The target was a Lacal_2735 family protein from Flavobacteriaceae: MENDELKNIRSWFGSLPEKRKFEIHQAARLTYNSCAIEGNSLSENETFNLIVSELYKREVGKSNKNEKSR

The starting nanobody, numbered sequentially like the target, was: QVQLVESGGGLVQPGGSLRLSCAASGFTALDFDSLTMGWFRQAPGQGLEAVAAINVNKGTTYYADSVKGRFTISRDNSKNTLYLQMNSLRAEDTAVYYCAAIIIYSDQPGWIKLYWGQGTLVTVSS

A model of the two together, with the target as the first chain:
Amino acid sequence: MENDELKNIRSWFGSLPEKRKFEIHQAARLTYNSCAIEGNSLSENETFNLIVSELYKREVGKSNKNEKSR
Amino acid sequence: QVQLVESGGGLVQPGGSLRLSCAASGFTALDFDSLTMGWFRQAPGQGLEAVAAINVNKGTTYYADSVKGRFTISRDNSKNTLYLQMNSLRAEDTAVYYCAAIIIYSDQPGWIKLYWGQGTLVTVSS
Repeated sequence: MENDELKNIRSWFGSLPEKRKFEIHQAARLTYNSCAIEGNSLSENETFNLIVSELYKREVGKSNKNEKSR
Repeated sequence: QVQLVESGGGLVQPGGSLRLSCAASGFTALDFDSLTMGWFRQAPGQGLEAVAAINVNKGTTYYADSVKGRFTISRDNSKNTLYLQMNSLRAEDTAVYYCAAIIIYSDQPGWIKLYWGQGTLVTVSS
């Protein structure tokens, strides 16, 4: 289950326009730099992948639930 | 392991040109589903800005509006080198420029990998 979800997240991210990929990369860099305390914070890569996962849930999960609205 | 090394920064007059290079090493051929490379910049006292990007697999590109028509991103597959050709340079282009890569490796269960270079300073001044 975790492996399948990770594959879906990676496929979704890989399908994004280059602008979006780099905007997310930028957001991760800024978040990491703002919160970085040596030895006590997530790595930049971990921060990036958490942001990607959160965006995936919002984009894919919410579209599935927003169909009730008119 | 994977390393990105920038070069080509320096001092240039307004209206001039520079070509930045980013040598990538540690890649093994055909080991990734997706590779996007590109450039960020950060001017003194300002935030980080995405300048240009290229998807190596698809060839699709992105340019920030502030650089369209003046900057061209390209890649030499035989040398594993990314380039940024910067023409018609302006004072506002003064920044540290960073090469960056986003890699999705084939058949790896792990997360998406990010890499950055050390940065190269571009100064546009009279």

All structures and binding outcomes here were predicted in silico, and none was measured.

The first round put histidine in place of Ile112, in the binder's CDR3, and predicted binding was judged far worse than for the starting design, the initial template. The isoleucine had rested against the target's Phe13 and Phe48, while its backbone hydrogen-bonded to target Asn45 and Asn49. The variant could not be placed reliably, but a polar imidazole was probably a poor replacement for an aliphatic group beside those aromatic rings.

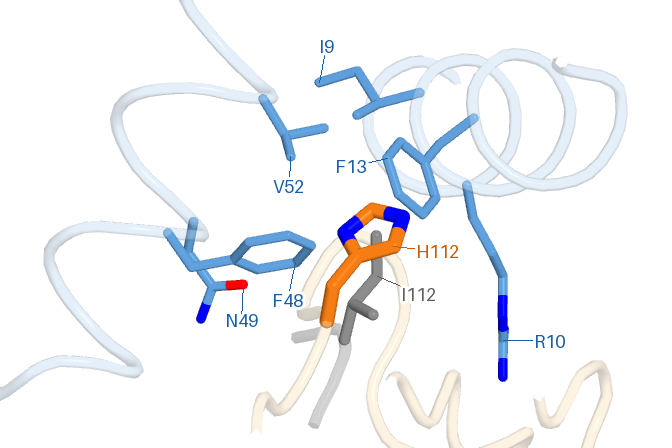
Histidine (new side chain, orange) in place of Ile112 (old side chain, gray), with target residues in blue, including Phe13, Phe48 and Asn49. Each close-up shows one of several predicted models, with close polar atoms joined by dashes; the text counts only contacts that most of the models share.

With aspartate in place of Ala100, at the base of CDR3, the binder ended up with weaker predicted binding. The alanine had only grazed the target's Phe22 and His25, and no dependable pose emerged for the variant. A carboxylate so near the interface may have had to shed water without finding a good partner.

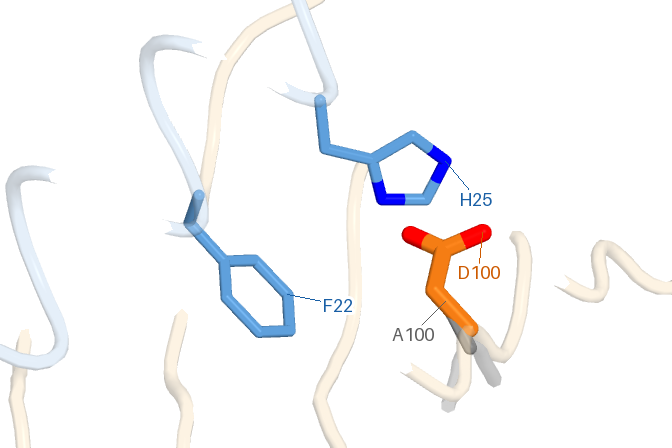
Aspartate in place of Ala100, with target Phe22 and His25.

Introducing histidine in place of Ala101, histidine in place of Trp111 and tryptophan in place of Leu114, all in CDR3, lowered predicted binding. Ala101 had brushed target His25, Trp111 had lain against target Leu6 and Asn49, and Leu114 had met target His25, Asn45 and Phe48. Lost nonpolar surface at 111 or crowding at the other sites could have been responsible, but the pose was uncertain and the effects could not be separated.

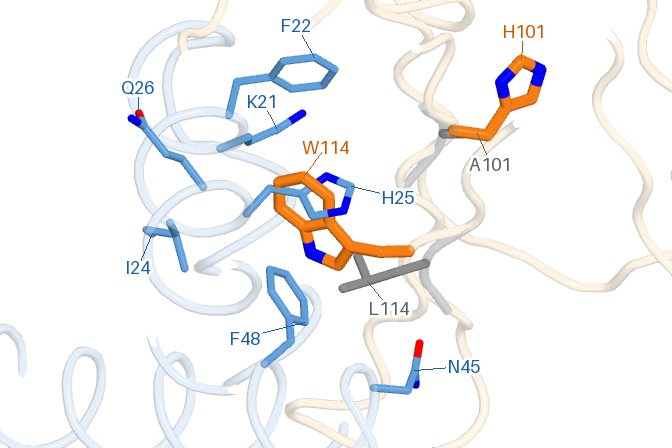
Tryptophan in place of Leu114 and histidine in place of Ala101, overlaid on the template's pose with target His25, Asn45 and Phe48.

The mutant with tyrosine in place of Ala53, in CDR2, showed greatly diminished binding in the prediction. The alanine's methyl group had sat directly against the target's Phe22. There was no trustworthy pose to inspect, but a large phenol plausibly disturbed the close fit that a small residue allowed against that ring.

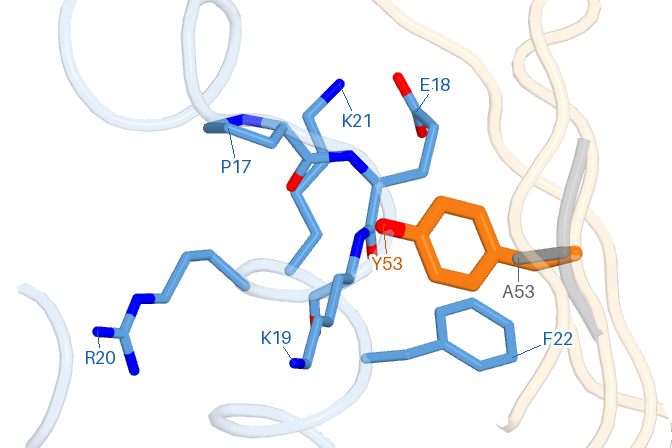
Tyrosine in place of Ala53, overlaid on the template's pose with target Glu18, Lys19 and Phe22.

With serine in place of Thr36, in CDR1, the binder was predicted to outperform the template. Serine kept both the hydrogen bond to target Glu18 and the contact with target Phe22, so the threonine's methyl group appeared dispensable. Elsewhere the binder actually lost interactions: Ala50 with target Phe22, Thr60 with target Glu18, and the Tyr105 backbone with target Arg10. The contacts therefore did not explain the gain. The Ser36 design became the template.

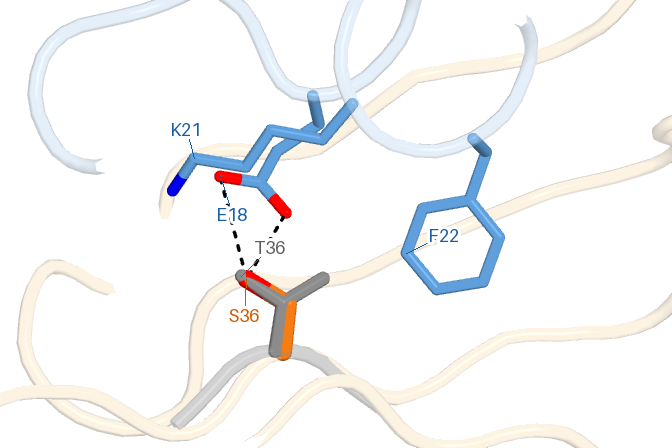
Serine in place of Thr36, with target Glu18, Lys21 and Phe22.

Valine in place of Ile103, in CDR3, seemed to hurt modelled binding. Neither residue made a lasting contact with the target, yet the pose shifted and the binder's framework Leu48 came away from target Arg29. The isoleucine may have helped support the loop, so that even a conservative trim was felt across the interface.

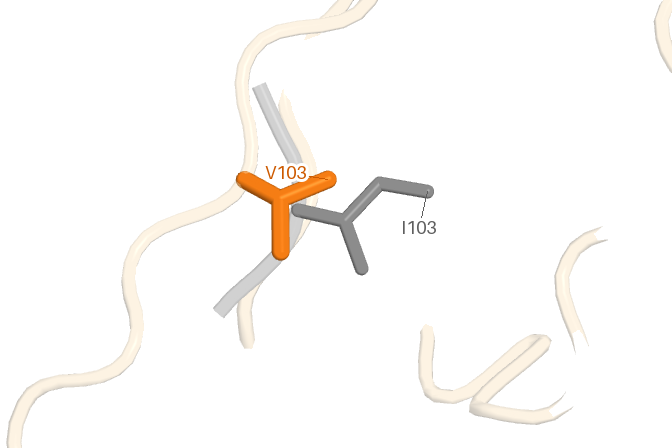
Valine in place of Ile103, with the template superposed on the new pose.

The variant with serine in place of Trp111 was compared with the template, and its predicted binding was judged worse. The indole had covered the target's Leu6 and Asn49, whereas serine found no consistent partner and the binder adopted a different pose. That suggested the broad ring helped to fix CDR3 against the target's helices.

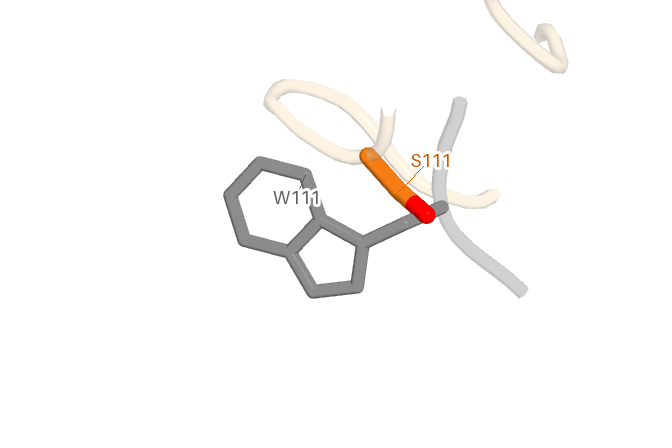
Serine in place of Trp111, with the template superposed on the new pose.

Given arginine in place of Ser36, glutamine in place of Gly38 and valine in place of Ile102, the binder ended up far worse in predicted binding, with no reliable pose. In CDR1, Ser36 had engaged target Glu18 and Phe22, and Gly38 had just reached the same ring. In CDR3, Ile102 had nestled among target Phe13, Lys21, Phe22 and His25. Long side chains may have crowded the CDR1 side while valine underfilled the site next door, though no single substitution could be blamed.

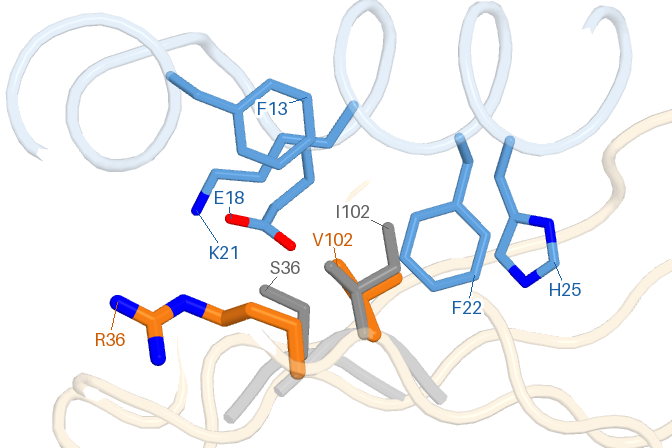
Arginine in place of Ser36 and valine in place of Ile102, overlaid on the template's pose with target Phe13, Glu18 and Phe22.

Introducing lysine in place of Ser36, leucine in place of Ile102 and lysine in place of Leu114 sharply lowered computed binding. These substitutions removed the hydroxyl that had bonded to target Glu18, reshaped the side chain against target Phe13 and Phe22, and put a charge where leucine had touched target His25 and Phe48. The variant could not be positioned with confidence. Burying lysines near aromatic rings was one possible cost, although the altered branching at 102 might also have mattered.

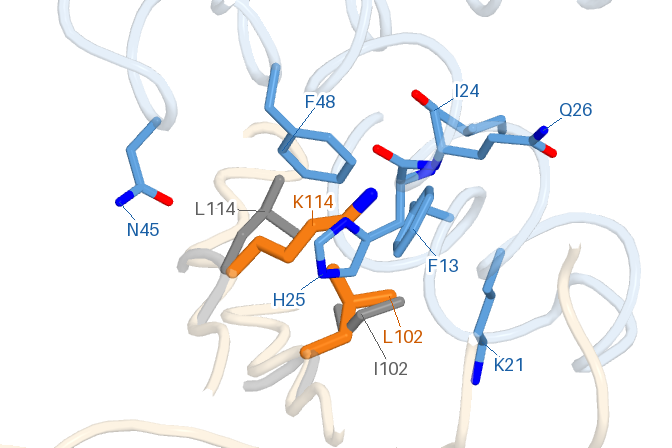
Leucine in place of Ile102 and lysine in place of Leu114, overlaid on the template's pose with target Phe13, His25 and Phe48.

In the mutant with leucine in place of Trp111, predicted binding was severely diminished, and no convincing pose remained. Leucine preserved the nonpolar character of the residue that had faced target Leu6 and Asn49. Taken with the serine result, this implied that the size and flat shape of the indole mattered beyond hydrophobicity alone.

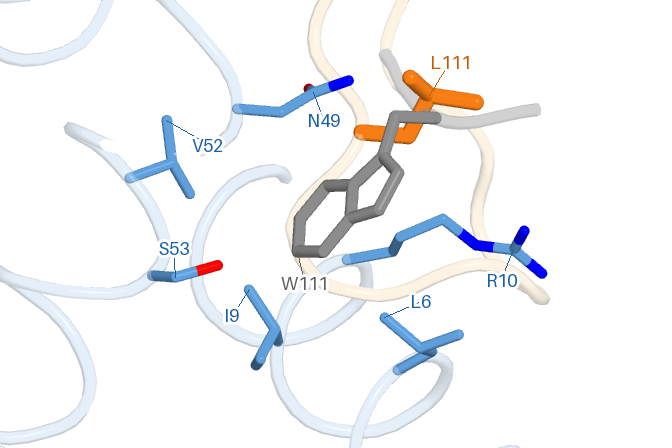
Leucine in place of Trp111, overlaid on the template's pose with target Leu6, Ile9 and Asn49.

Histidine in place of Ile112 was assessed again, now alongside Ser36, and the binder was predicted to underperform the template. This time there was a pose to examine. Histidine stayed against target Phe13 and Phe48, lost the isoleucine's contact with target Arg10, and hydrogen-bonded to target Asn49. The binder's Ser106 backbone also gained a bond to target Arg10, and its Leu114 reached target Glu44. These additions apparently did not repay the cost of a polar ring in a nonpolar site.

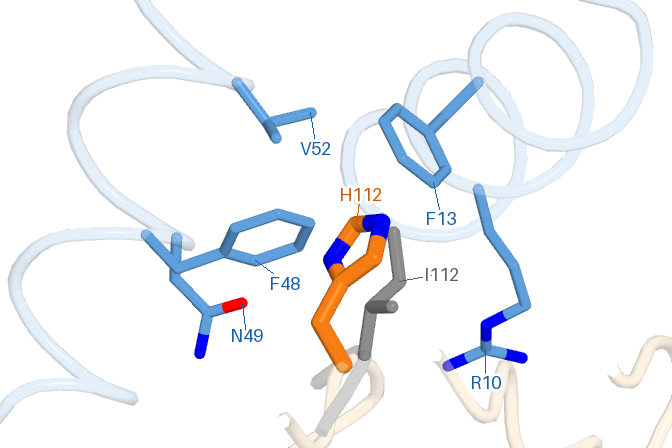
Histidine in place of Ile112, with target Arg10, Phe13, Phe48 and Asn49.

The combination of isoleucine in place of Ala53, phenylalanine in place of Tyr105 and glutamate in place of Ile112 seemed to hurt predicted binding badly. Tyr105, in CDR3, had only skimmed target Arg10, whereas Ala53 had sat on target Phe22 and Ile112 against target Arg10, Phe13 and Phe48. Extra bulk at 53 and a charge at 112 were the likelier culprits, but the round isolated neither and gave no dependable pose.

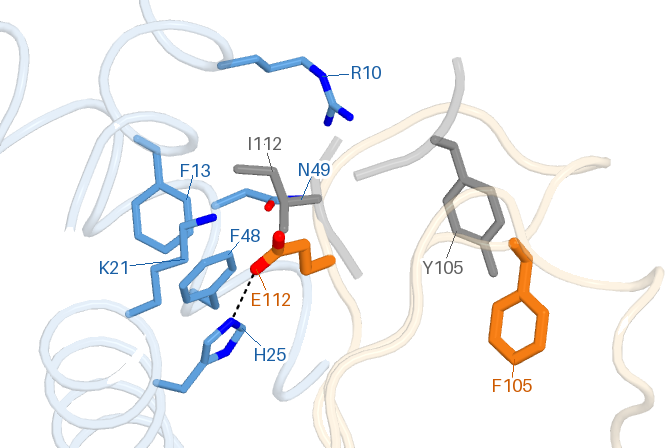
Glutamate in place of Ile112 and phenylalanine in place of Tyr105, with target Arg10, Phe13 and Phe48.

The variant with asparagine in place of Leu114 was set against the template, and its predicted binding was judged better. Like leucine, asparagine lay against target His25 and Phe48 and hydrogen-bonded to target Asn45. Around it, the binder's Ile112 backbone gained hydrogen bonds to target Asn45 and Asn49, and its framework Trp116 gained one to target His25. A compact amide seemed to suit this partly polar patch, perhaps by letting its neighbours settle closer. Asn114 joined Ser36 in the template.

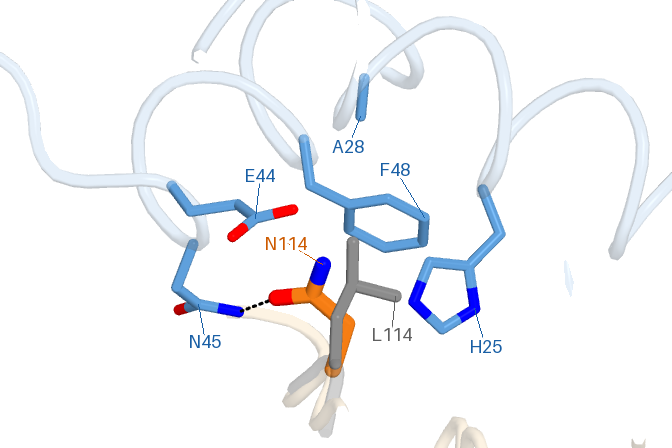
Asparagine in place of Leu114, with target His25, Asn45 and Phe48.

As for tyrosine in place of Thr60, in CDR2, the binder ended up with far weaker predicted binding. The threonine had made only glancing contact with target Glu18, and the variant's placement was uncertain. So marginal a contact did not account for so large a loss, though the ring may have been too bulky for this edge of the interface.

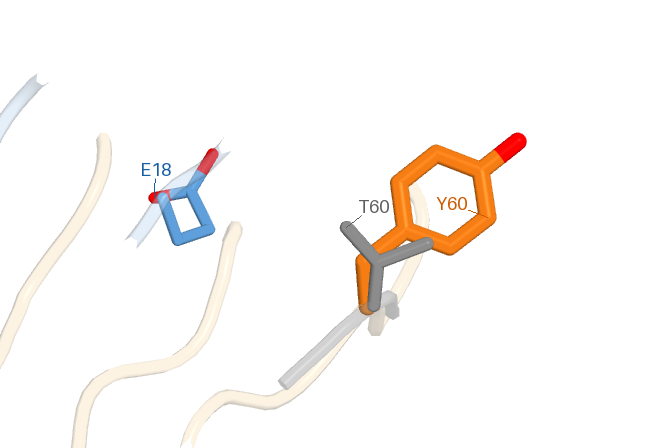
Tyrosine in place of Thr60, overlaid on the template's pose with target Glu18.

Introducing phenylalanine in place of Ser106, in CDR3, lowered modelled binding. Serine had lain just within reach of target Arg10, and phenylalanine made no persistent contact at all. The ring was presumably left without a partner, where it may have altered the loop's preferred shape.

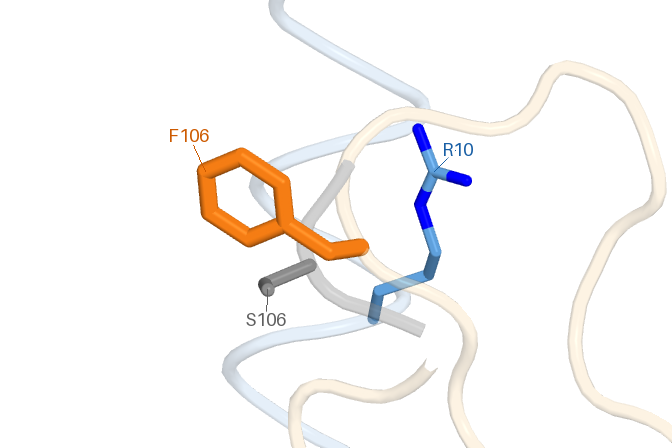
Phenylalanine in place of Ser106, with target Arg10.

In the mutant with proline in place of Tyr105, proline in place of Gln108 and leucine in place of Ile112, all in CDR3, predicted binding was enhanced. Pro105 kept the backbone hydrogen bond to target Arg10 that tyrosine made in this template, while Pro108 gave up the glutamine's backbone bond to the same residue. Leu112 retained the contacts with target Arg10, Phe13 and Phe48 and the backbone bonds to target Asn45 and Asn49, and it extended to target Val52. The binder's Trp111 also picked up target Ile9. Fuller nonpolar packing and a stiffer loop were both plausible reasons, but the credit belonged to the set, and all three substitutions entered the template.

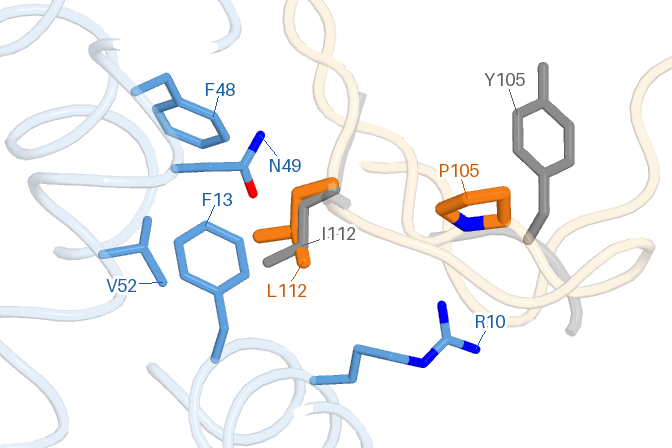
Leucine in place of Ile112 and proline in place of Tyr105, with target Arg10, Phe13, Phe48 and Val52.

Tyrosine in place of Ala53, glutamate in place of Pro105 and asparagine in place of Gly110 together seemed to do great harm to predicted binding. Tyr53 spread across target Glu18, Lys19 and Phe22, and Glu105 kept the backbone bond to target Arg10, but Asn110 lost the one that glycine had made there. The binder's Ser106 gained a backbone bond to that arginine, and its Trp111 traded target Leu6 for target Arg10 and Phe13. Meanwhile, binder Ser36 lost a hydrogen bond to target Lys21, and framework Phe40 left target His25. The tyrosine could thus be accommodated, but possibly at the expense of the surrounding fit, in keeping with its poor showing alone. The loop substitutions may have added to the damage.

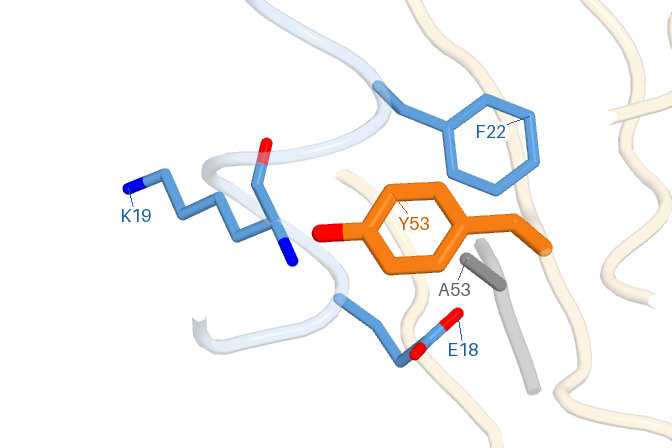
Tyrosine in place of Ala53, with target Glu18, Lys19 and Phe22.

With serine in place of Gly110, in CDR3, the binder was predicted to perform about as well as the template. Both residues hydrogen-bonded to target Arg10 through the backbone, so a small side chain appeared to be tolerated without adding anything. The template kept its glycine.

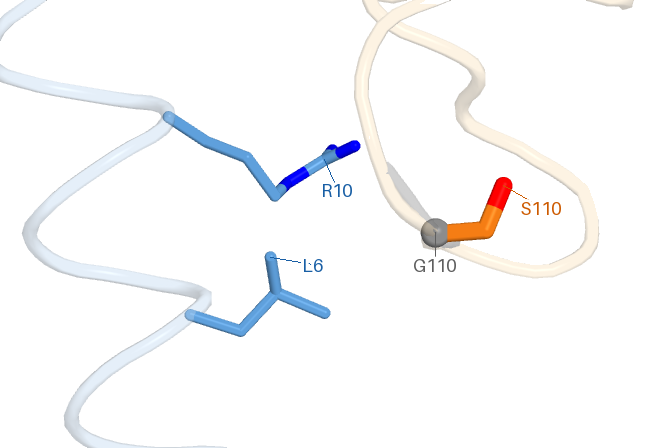
Serine in place of Gly110, with target Leu6 and Arg10.

The best design overall came from the sixteenth round and carried Ser36, Pro105, Pro108, Leu112 and Asn114. It was predicted to bind far better than the starting nanobody, with a confidently modelled interface.

Its sequence was: QVQLVESGGGLVQPGGSLRLSCAASGFTALDFDSLSMGWFRQAPGQGLEAVAAINVNKGTTYYADSVKGRFTISRDNSKNTLYLQMNSLRAEDTAVYYCAAIIIPSDPPGWLKNYWGQGTLVTVSS

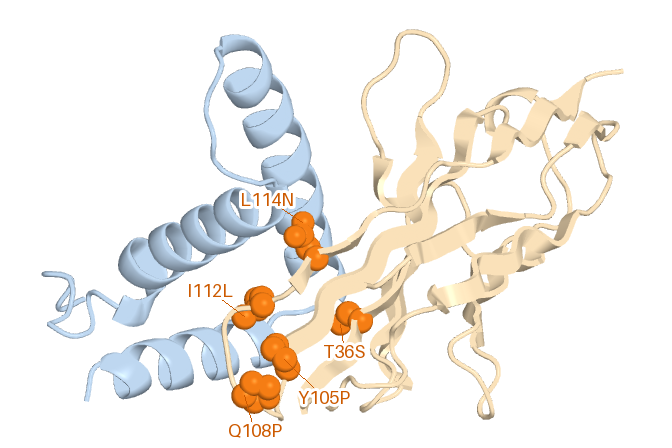
The final complex, with the target in pale blue, the binder in pale orange and the side chains that differ from the start as orange spheres.

Taken together, the predictions favored a binder that covered the target's Phe13, Phe22 and Phe48 with closely fitting, uncharged side chains. CDR3 carried much of that interface. It did best with tryptophan at 111 against target Leu6 and Ile9, an aliphatic residue at 112 against target Phe13, Phe48 and Val52, and asparagine at 114 beside target Asn45. The binder's Ile102 lay among the target's aromatic rings, although it was never varied alone. Near target Phe22, small residues were preferred: alanine at binder position 53, and at 36 a serine that could hydrogen-bond to target Glu18 and Lys21.

Around this core, target Arg10 was held by the binder's backbone at 105 and 110 and by a salt bridge from its Asp33. Framework Phe40, Leu48 and Trp116 lined the target helix running from Phe22 to Arg29, though neither they nor Asp33 were tested. The predictions disfavored histidine at binder position 112, aspartate at 100, smaller residues at 103 or 111, and aromatic bulk at 53, 60 or 106. Every variant that introduced a charged side chain also fared worse, albeit mostly in combination with other substitutions. The modelled gains came from modestly sized, neutral residues that preserved the packing against the target's aromatic rings.